Substitutions in a nanobody against a Halosimplex output domain

The starting design is a 126-residue nanobody with no well-defined placement on its target, a halobacterial output domain-containing protein from Halosimplex. All structures here are computed, and every change in binding is a model's judgment of a predicted interface, with nothing measured.

Target: MNHQTDADATEAYEVELDSVDADSPSVAVIRTVAALTDTPLDSLDYIGETVDPDALDAILASGDDGGCRVTFRYEGYVVEVVGTERLRLRPAAHRSVDAARD

Starting nanobody: DVQLVESGGGLVQAGGSLRVSCAASGRTSRIRGMGWFRQAPGKEREFVAAISWSRDTTYYADSVKGRFTISRDSAKNTVYLQMNSLKPEDTAVYYCAATELFVLVGNSFIPLIPYWGQGTQVTVSS

Folding the sequences together gives this model.
Amino acid sequence: MNHQTDADATEAYEVELDSVDADSPSVAVIRTVAALTDTPLDSLDYIGETVDPDALDAILASGDDGGCRVTFRYEGYVVEVVGTERLRLRPAAHRSVDAARD
Amino acid sequence: DVQLVESGGGLVQAGGSLRVSCAASGRTSRIRGMGWFRQAPGKEREFVAAISWSRDTTYYADSVKGRFTISRDSAKNTVYLQMNSLKPEDTAVYYCAATELFVLVGNSFIPLIPYWGQGTQVTVSS
Repeated sequence: MNHQTDADATEAYEVELDSVDADSPSVAVIRTVAALTDTPLDSLDYIGETVDPDALDAILASGDDGGCRVTFRYEGYVVEVVGTERLRLRPAAHRSVDAARD
Repeated sequence: DVQLVESGGGLVQAGGSLRVSCAASGRTSRIRGMGWFRQAPGKEREFVAAISWSRDTTYYADSVKGRFTISRDSAKNTVYLQMNSLKPEDTAVYYCAATELFVLVGNSFIPLIPYWGQGTQVTVSS
């Protein structure tokens, strides 16, 4: 078992949005996380508890020439959506194992 | 339910060229990209080249960039790897992979939900 060092903890997964079987960026995020974690879609947290999916989709659709970029956390990843072209996901900061929370 | 068949491997002299191909059959409608990996004796399998069904975008490992070209024939569900200017260090078993979700980490293709071929030997003699 083990460890995968397939992805360095600092490197991001890069996904072409139009390669994801999804009608919108918010759905693409959910499907990508499901695949990365080998988790059924209905077992993931509702993304709306983290970011409003309609607002996310609307902001990305209204961006000029693809300059819009939105970042949020979802399911243990820091997710960045860049226009309607790319999705980046990296594991959240080292597992925050000691989170002295404020 | 997806089968991948590689062909075209063989022995070639350094500086020469070789073309390998990989044909996908079965339930191919969910495939979103394909690529090639290689494994030399005593080494881990490493990424070589990949092509995404999205706009046929191609990606290459640094060690092969400029020498290898990946392409596909979507009518035949087949990808090709044209290997030019071959070097002895290119000697390896070359494995075809297909994926239902095309993901990159750095410049390396990560075949999530992968299907693998049996491999084809490429040997480059000096």

Numbering runs sequentially along each chain, without an antibody numbering scheme. Each candidate is made from, and compared with, the best design so far, called the template. Substitutions are always in the nanobody.

1. Gly106 to Ala adds a methyl group in CDR3, at a position with no assignable contacts. Predicted affinity is essentially unchanged. The nanobody still has no settled position, and the starting design remains the template.

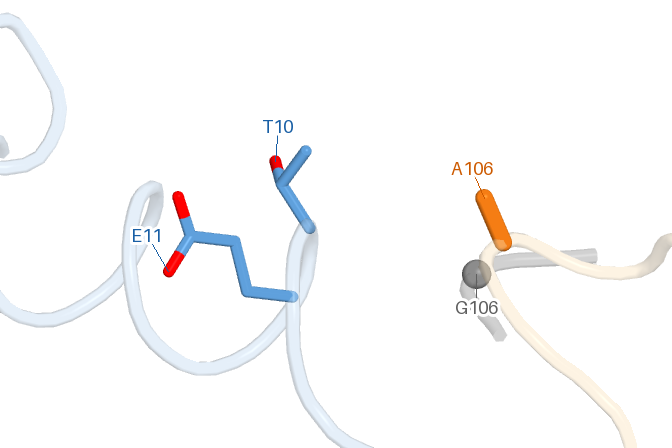
Gly106 to Ala near target Thr10 and Glu11, with the old side chain gray, the new one orange and target residues blue. Here and below, any dashes link polar atoms that lie close in one sampled model; the discussion ignores those that don't recur across predictions.

2. Ser52 to Ile in CDR2 comes with Phe102 to Met in CDR3, neither old residue having a known partner. This candidate is predicted to bind more weakly. Its placement is also uncertain, so contacts offer no explanation.

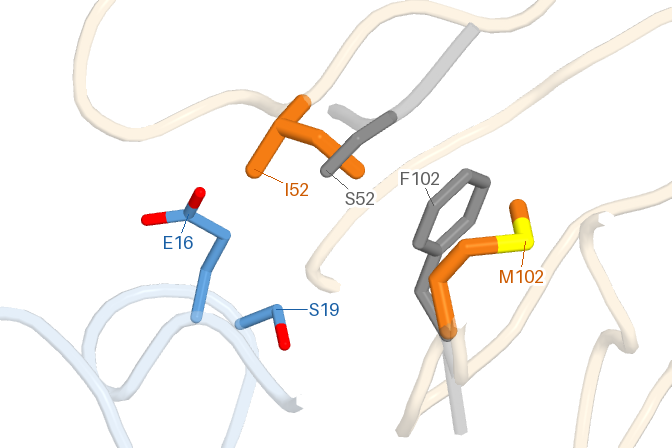
Ser52 to Ile and Phe102 to Met, with target Glu16 and Ser19.

3. Val103 to Tyr and Leu112 to Asn replace two aliphatic CDR3 residues whose contacts are undefined. The modelled interaction gets weaker. No dependable pose emerges, and although both substitutions make the loop more polar, the cause stays open.

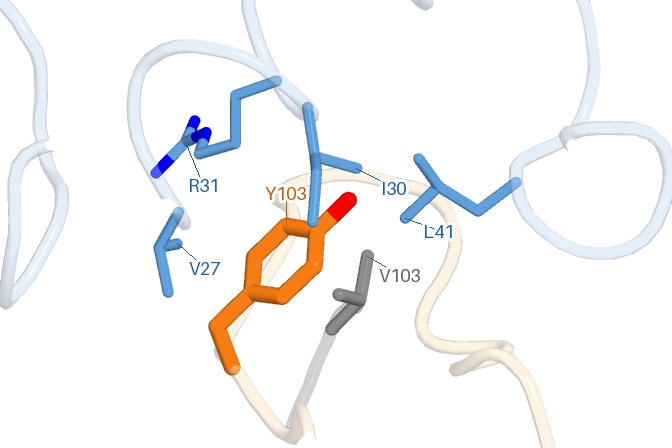
Val103 to Tyr, with the old binder laid onto the new pose beside target Val27, Ile30, Arg31 and Leu41.

4. Thr57 to Asn in CDR2 is paired with Leu104 to Asn in CDR3, again with no established contacts beforehand. Predicted affinity rises, and this becomes the template. A defined pose appears: Asn57 hydrogen-bonds to target Glu16, while Asn104 rests against target Glu14 and forms a backbone-to-backbone hydrogen bond with it. Small amides plausibly suit this acidic strand. The backbone bond does not itself require Asn, however, and neither substitution can take sole credit.

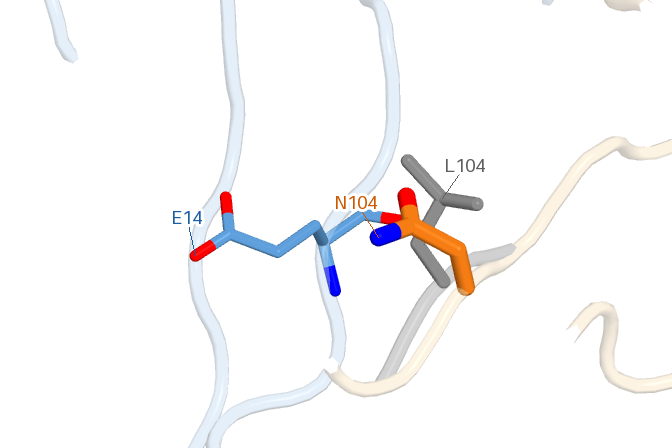
Leu104 to Asn beside target Glu14.

5. Tyr59 to Asn changes a CDR2 residue that hydrogen-bonds to target Glu16, and Leu101 to Val changes a CDR3 residue lying against target Val20. The pair is expected to reduce affinity. The pose becomes uncertain again, perhaps because the shorter side chains cannot reach their partners.

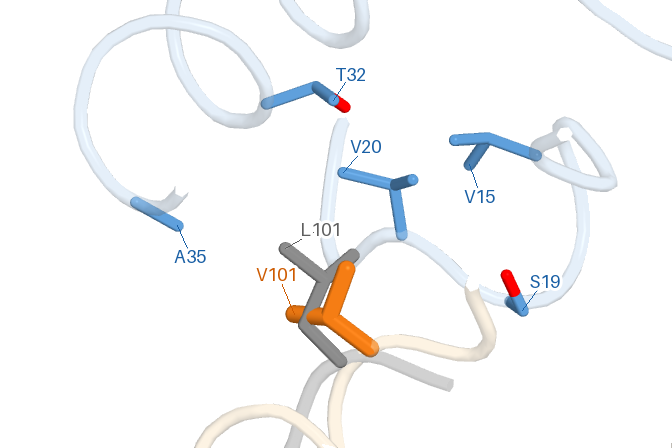
Leu101 to Val among target Val15, Ser19, Val20, Thr32 and Ala35.

6. Gly33 to Gln adds a side chain at a CDR1 position with no persistent target contact. The candidate is predicted to bind more tightly and takes over as the template. Gln33 hydrogen-bonds to the backbone of target Ser19, and the pose shifts. Nanobody Arg32 leaves Ser19 for a salt bridge with target Asp21, Ser52 and Asn57 bond to the backbone of target Ser19 and Asp18 respectively, and Ser54 lets go of target Glu16. The benefit may come from this whole rearrangement more than from Gln's own bond.

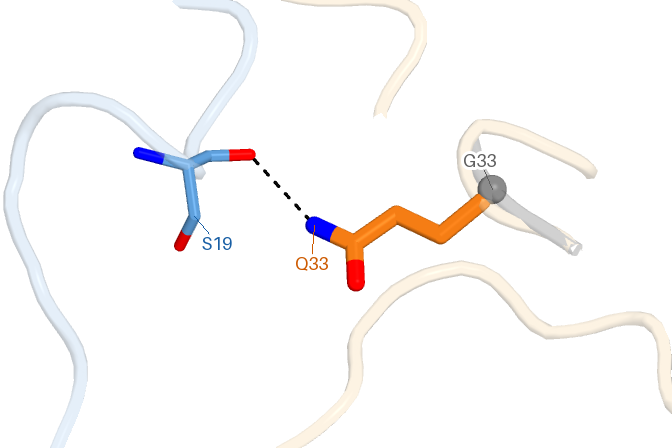
Gly33 to Gln near target Ser19, with the old binder laid onto the new pose.

7. Arg32 to Asn alters the CDR1 residue that leans on and salt-bridges target Asp21, while also sitting near the positive target Arg31. Predicted affinity holds about level, so the template stays. Asn32 only grazes Asp21, and nanobody Arg55 gains hydrogen bonds to the backbone of target Asp18 and Ala22. Those bonds, along with relief from charge repulsion, may offset the lost salt bridge.

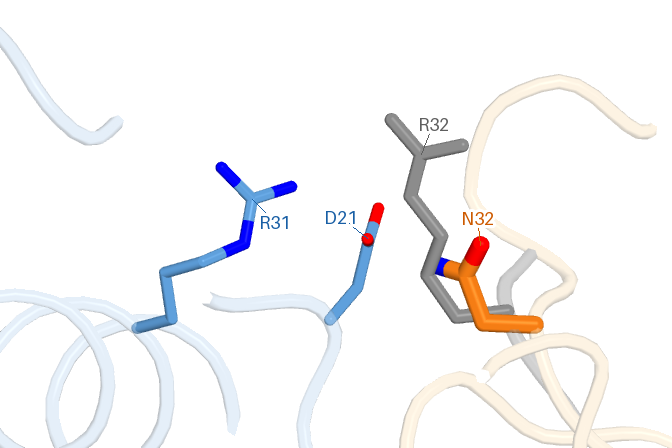
Arg32 to Asn with target Asp21 and Arg31.

8. Arg30 to Tyr in CDR1 accompanies Tyr59 to Ile. In the template, Arg30 hydrogen-bonds to the backbone of target Thr39 and Tyr59 lies against target Ser19. Predicted affinity is lower. Neither new residue keeps a lasting contact, and Asn57 trades its backbone bond to target Asp18 for simple packing. Nanobody Arg55 gains a salt bridge to Asp18 and Ser52 settles against Ser19, apparently without making up the loss.

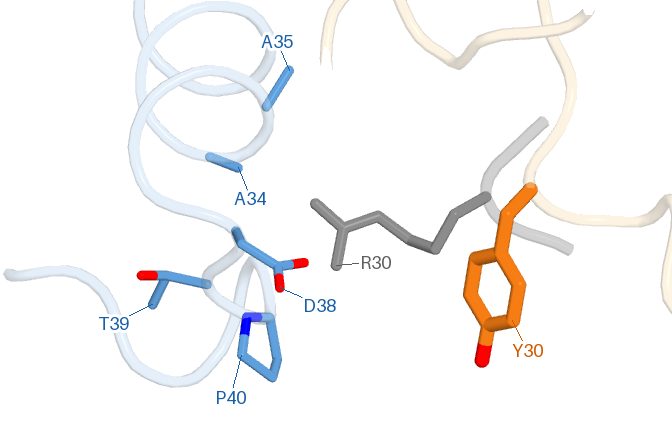
Arg30 to Tyr near target Ala35, Asp38, Thr39 and Pro40.

9. Leu101 to Ile is made alone, where Leu nestles among target Val15, Thr32 and Ala35, between a strand and a helix. The modelled interaction gets much weaker. The nanobody can no longer be placed reliably. Leu and Ile have the same size, so shape is the likely issue: Ile branches at the beta carbon, next to the backbone, whereas Leu carries its fork farther out.

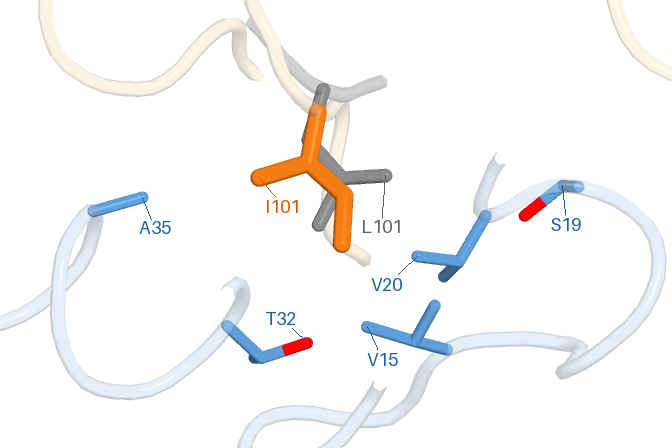
Leu101 to Ile among target Val15, Ser19, Val20, Thr32 and Ala35.

10. Asn57 to Tyr and Val103 to Thr change, respectively, a hydrogen-bond partner of the target's Asp18 backbone and a residue seated against target Tyr13 and Val15. Predicted affinity falls sharply. No clear pose survives. Tyr may be too bulky at 57, or Thr's hydroxyl may be unwelcome on a hydrophobic patch, but the pairing leaves these inseparable.

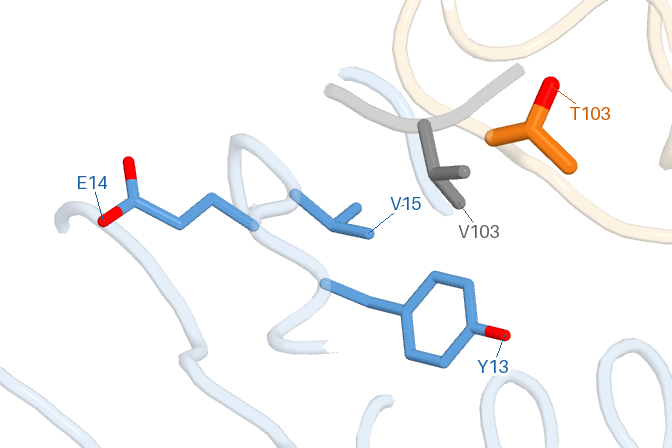
Val103 to Thr by target Tyr13, Glu14 and Val15, with the variant laid onto the earlier design's pose.

11. Arg30 to Ser and Gln33 to Ala shorten the CDR1 side chains that bond to the backbone of target Thr39 and Ser19. Predicted affinity hardly moves, and the template is retained. Neither replacement holds a contact, and the pose shifts. Nanobody Ser52 and Asn57 lose their backbone bonds and Glu100 leaves target Ala35, while Ser52, Ser54 and Arg32 pick up contacts with target Glu16, Asp18 and Ser19 respectively. This polar area seems to allow alternative arrangements, so even Gln33 is not indispensable.

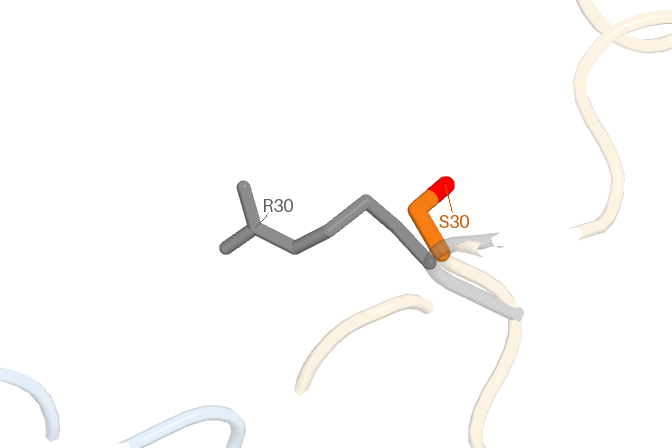
Arg30 to Ser, with the old binder laid onto the new pose and no target residue close enough to draw.

12. Ser52 to Val is combined with Ile113 to Asn in CDR3. Ser52 hydrogen-bonds to the backbone of target Ser19, and Ile113 presses against target Asp38. Predicted affinity is higher, making this the new template. Val52 packs against Ser19, while Asn113 just brushes target Ala35 and Asp38. Nanobody Arg30 gains a salt bridge to Asp38, and Arg55 bonds to the backbone of target Asp18 and Val20. Removing a greasy side chain beside a carboxylate could make way for Arg30, though either substitution may be responsible for the gain.

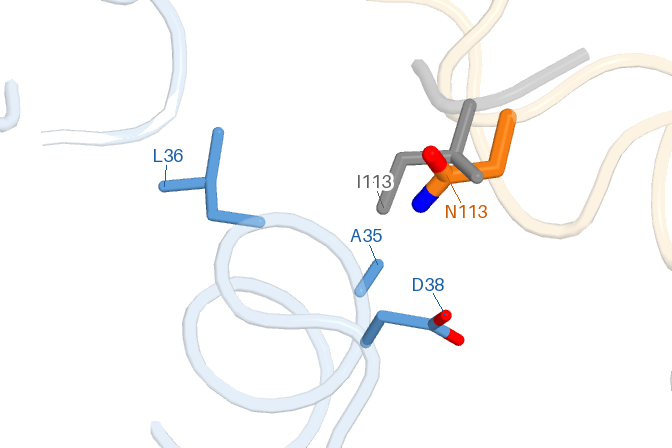
Ile113 to Asn beside target Ala35, Leu36 and Asp38.

13. Leu101 to Ile comes with Phe109 to Tyr, also in CDR3. Leu101 touches target Val15, Thr32 and Ala35, while Phe109 has no regular partner. The candidate is predicted to bind much more weakly. Tyr109 stays unengaged, and Ile101 exchanges Ala35 for target Val20. Despite some new contacts, the Arg30 salt bridge to target Asp38 and the Tyr59 bond to target Glu16 disappear. Given candidate 9, Ile101 is the likelier cause.

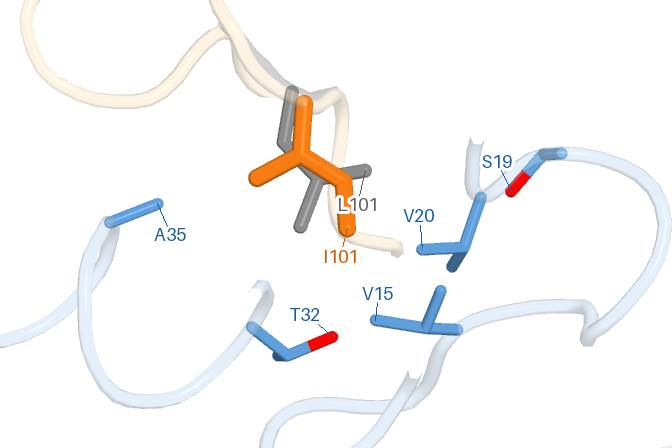
Leu101 to Ile with target Val15, Ser19, Val20, Thr32 and Ala35.

14. Arg32 to Asn and Leu101 to Ile together alter the salt bridge to target Asp21 and the packing against target Val15, Thr32 and Ala35. They are expected to reduce affinity greatly. Asn32 touches Asp21 and bonds to the backbone of target Ser19, while Ile101 loses Ala35. Nanobody Glu100 swaps Ala35 for a salt bridge to target Arg31, and Arg30's bridge to target Asp38 breaks. Asn32 alone was neutral on the earlier template, which again points toward Ile101.

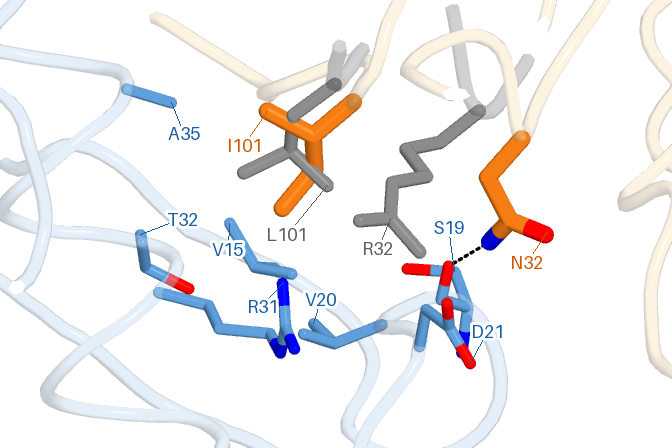
Leu101 to Ile and Arg32 to Asn, with target Val15, Asp21, Arg31, Thr32 and Ala35.

15. Val52 to Ser and Arg55 to Gly are both in CDR2, where Val52 meets target Ser19 and Arg55 hydrogen-bonds to the backbone of target Asp18, Val20 and Ala22. Predicted affinity is far lower. Both positions lose their hold, as do Arg30 on target Asp38 and Tyr59 on target Glu16. Arginine can donate to several backbone carbonyls at once, so removing it is plausibly costly, although its share is not isolated.

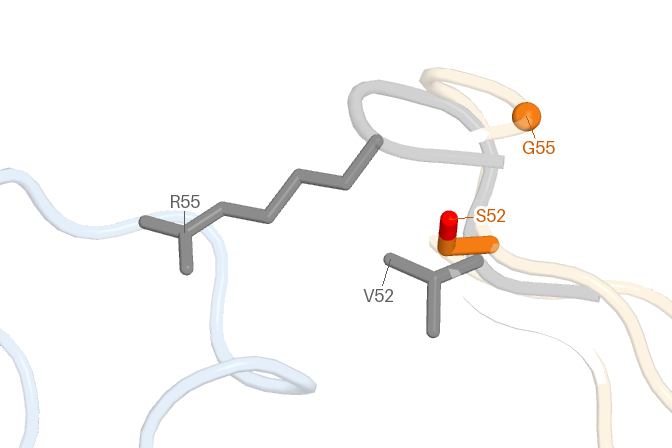
Arg55 to Gly and Val52 to Ser, with the old binder laid onto the new pose and no target residue within drawing range.

16. Phe102 to Leu and Val105 to Ile act on CDR3 residues that skim target Val15 and rest on target Tyr13, respectively. The modelled interaction becomes much weaker. Both replacements keep those contacts. Arg55 loses its bond to target Asp18, while nanobody Arg32 and Leu101 gain some packing. These modest changes do not explain so large a drop.

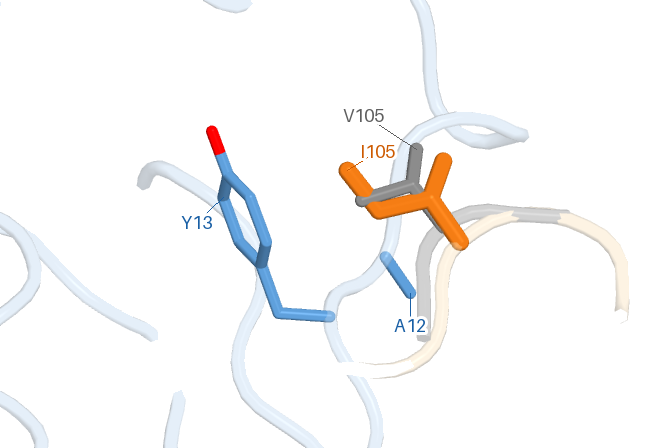
Val105 to Ile next to target Ala12 and Tyr13.

17. Asp56 to Gly, at a CDR2 position without a stable contact, joins Leu101 to Ile at the patch formed by target Val15, Thr32 and Ala35. Predicted affinity falls. Gly56 remains out of contact, Ile101 again trades Ala35 for target Val20, and Arg55 loses its bond to Val20. The drop is milder than in the earlier Ile101 candidates. Extra loop flexibility or one less negative charge could cushion it, but the contacts do not settle this.

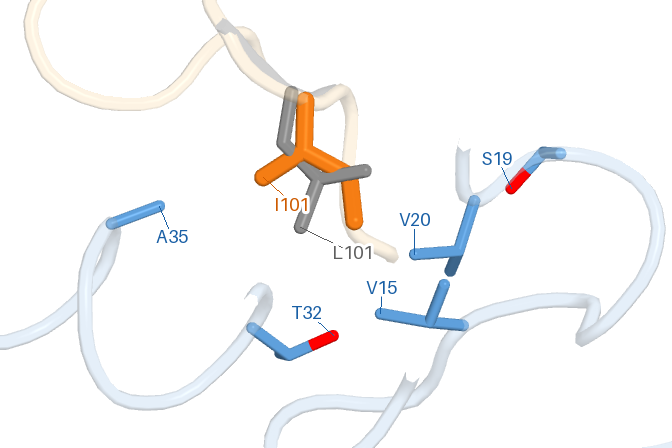
Leu101 to Ile amid target Val15, Ser19, Val20, Thr32 and Ala35.

18. Leu101 to Val and Leu112 to Asp replace two CDR3 leucines, the first against target Val15, Thr32 and Ala35, the second against target Ala35 and Leu36. This candidate is predicted to bind far more weakly. Its pose is unresolved. Val is short and beta-branched, and Asp would bring a charge to a nonpolar helix surface near target Asp38, so both could contribute.

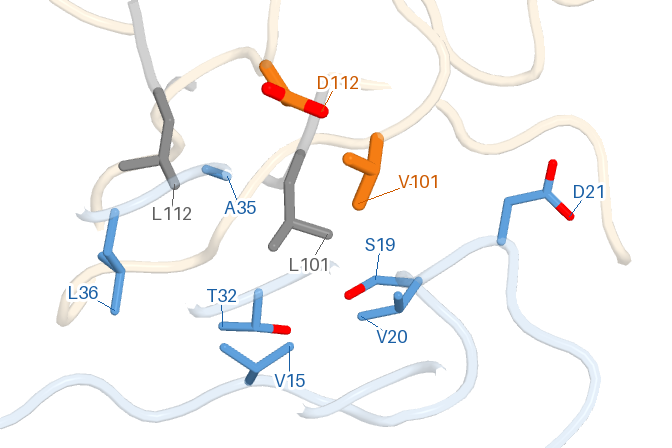
Leu101 to Val and Leu112 to Asp, with target Val15, Val20, Thr32, Ala35 and Leu36.

19. Leu101 to Ile is made by itself on the current template, where Leu contacts target Val15, Thr32 and Ala35. Predicted affinity falls steeply. Ile101 touches target Val15 and Val20, leaving both Thr32 and Ala35. Arg55 loses its bonds to target Asp18 and Val20, and Tyr59 loses target Glu16. Asn113 gains a bond to the Ala35 backbone, evidently too little to compensate. A poor fit at 101 seems to disturb CDR2 as well.

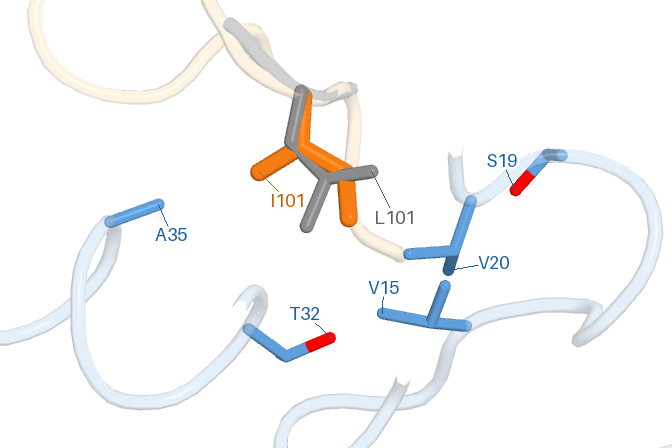
Leu101 to Ile surrounded by target Val15, Ser19, Val20, Thr32 and Ala35.

The best design overall is candidate 12, carrying Gly33 to Gln, Ser52 to Val, Thr57 to Asn, Leu104 to Asn and Ile113 to Asn. It is predicted to bind much more tightly than the start, with moderate confidence in the modelled interface.

Final nanobody: DVQLVESGGGLVQAGGSLRVSCAASGRTSRIRQMGWFRQAPGKEREFVAAIVWSRDNTYYADSVKGRFTISRDSAKNTVYLQMNSLKPEDTAVYYCAATELFVNVGNSFIPLNPYWGQGTQVTVSS

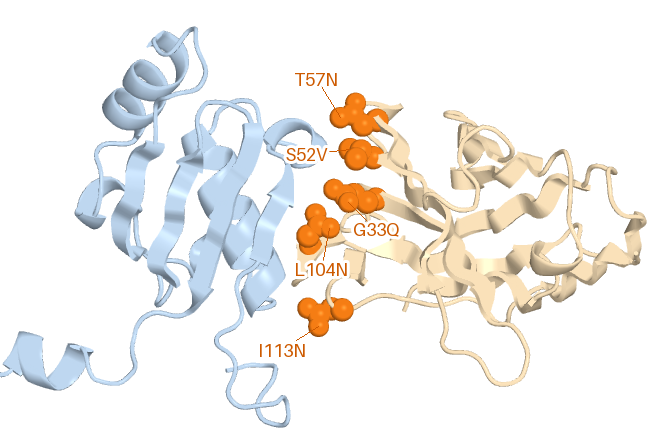
The final complex, with the target pale blue, the nanobody pale orange and side chains that differ from the start as orange spheres.

For this target, the predictions favor a hydrophobic CDR3 spanning strand and helix. The clearest preference is Leu101, against target Val15, Thr32 and Ala35. Nanobody Val103 and Val105 cover target Tyr13, Leu112 covers target Ala35 and Leu36, and Asn104 pairs its backbone with target Glu14.

Around that core, they favor hydrogen-bond donors facing the acidic target stretch from Glu16 to Ala22: nanobody Arg55 and Asn57 for the backbone, Tyr59 for Glu16 and Ser54 for Asp21, with compact Val52 against Ser19. Near target Asp38, polar Asn113 and positive Arg30 appear to work together. CDR1 looks more forgiving, since an earlier template tolerates changes at 30, 32 and 33.

The main thing to avoid is a beta-branched residue at 101, as every candidate with one has lower predicted affinity. On the weaker evidence of paired substitutions, the predictions also disfavor polar residues at 103 or 112, removing Arg55 or Tyr59, a bulky ring at 57, and even conservative changes at 102 and 105.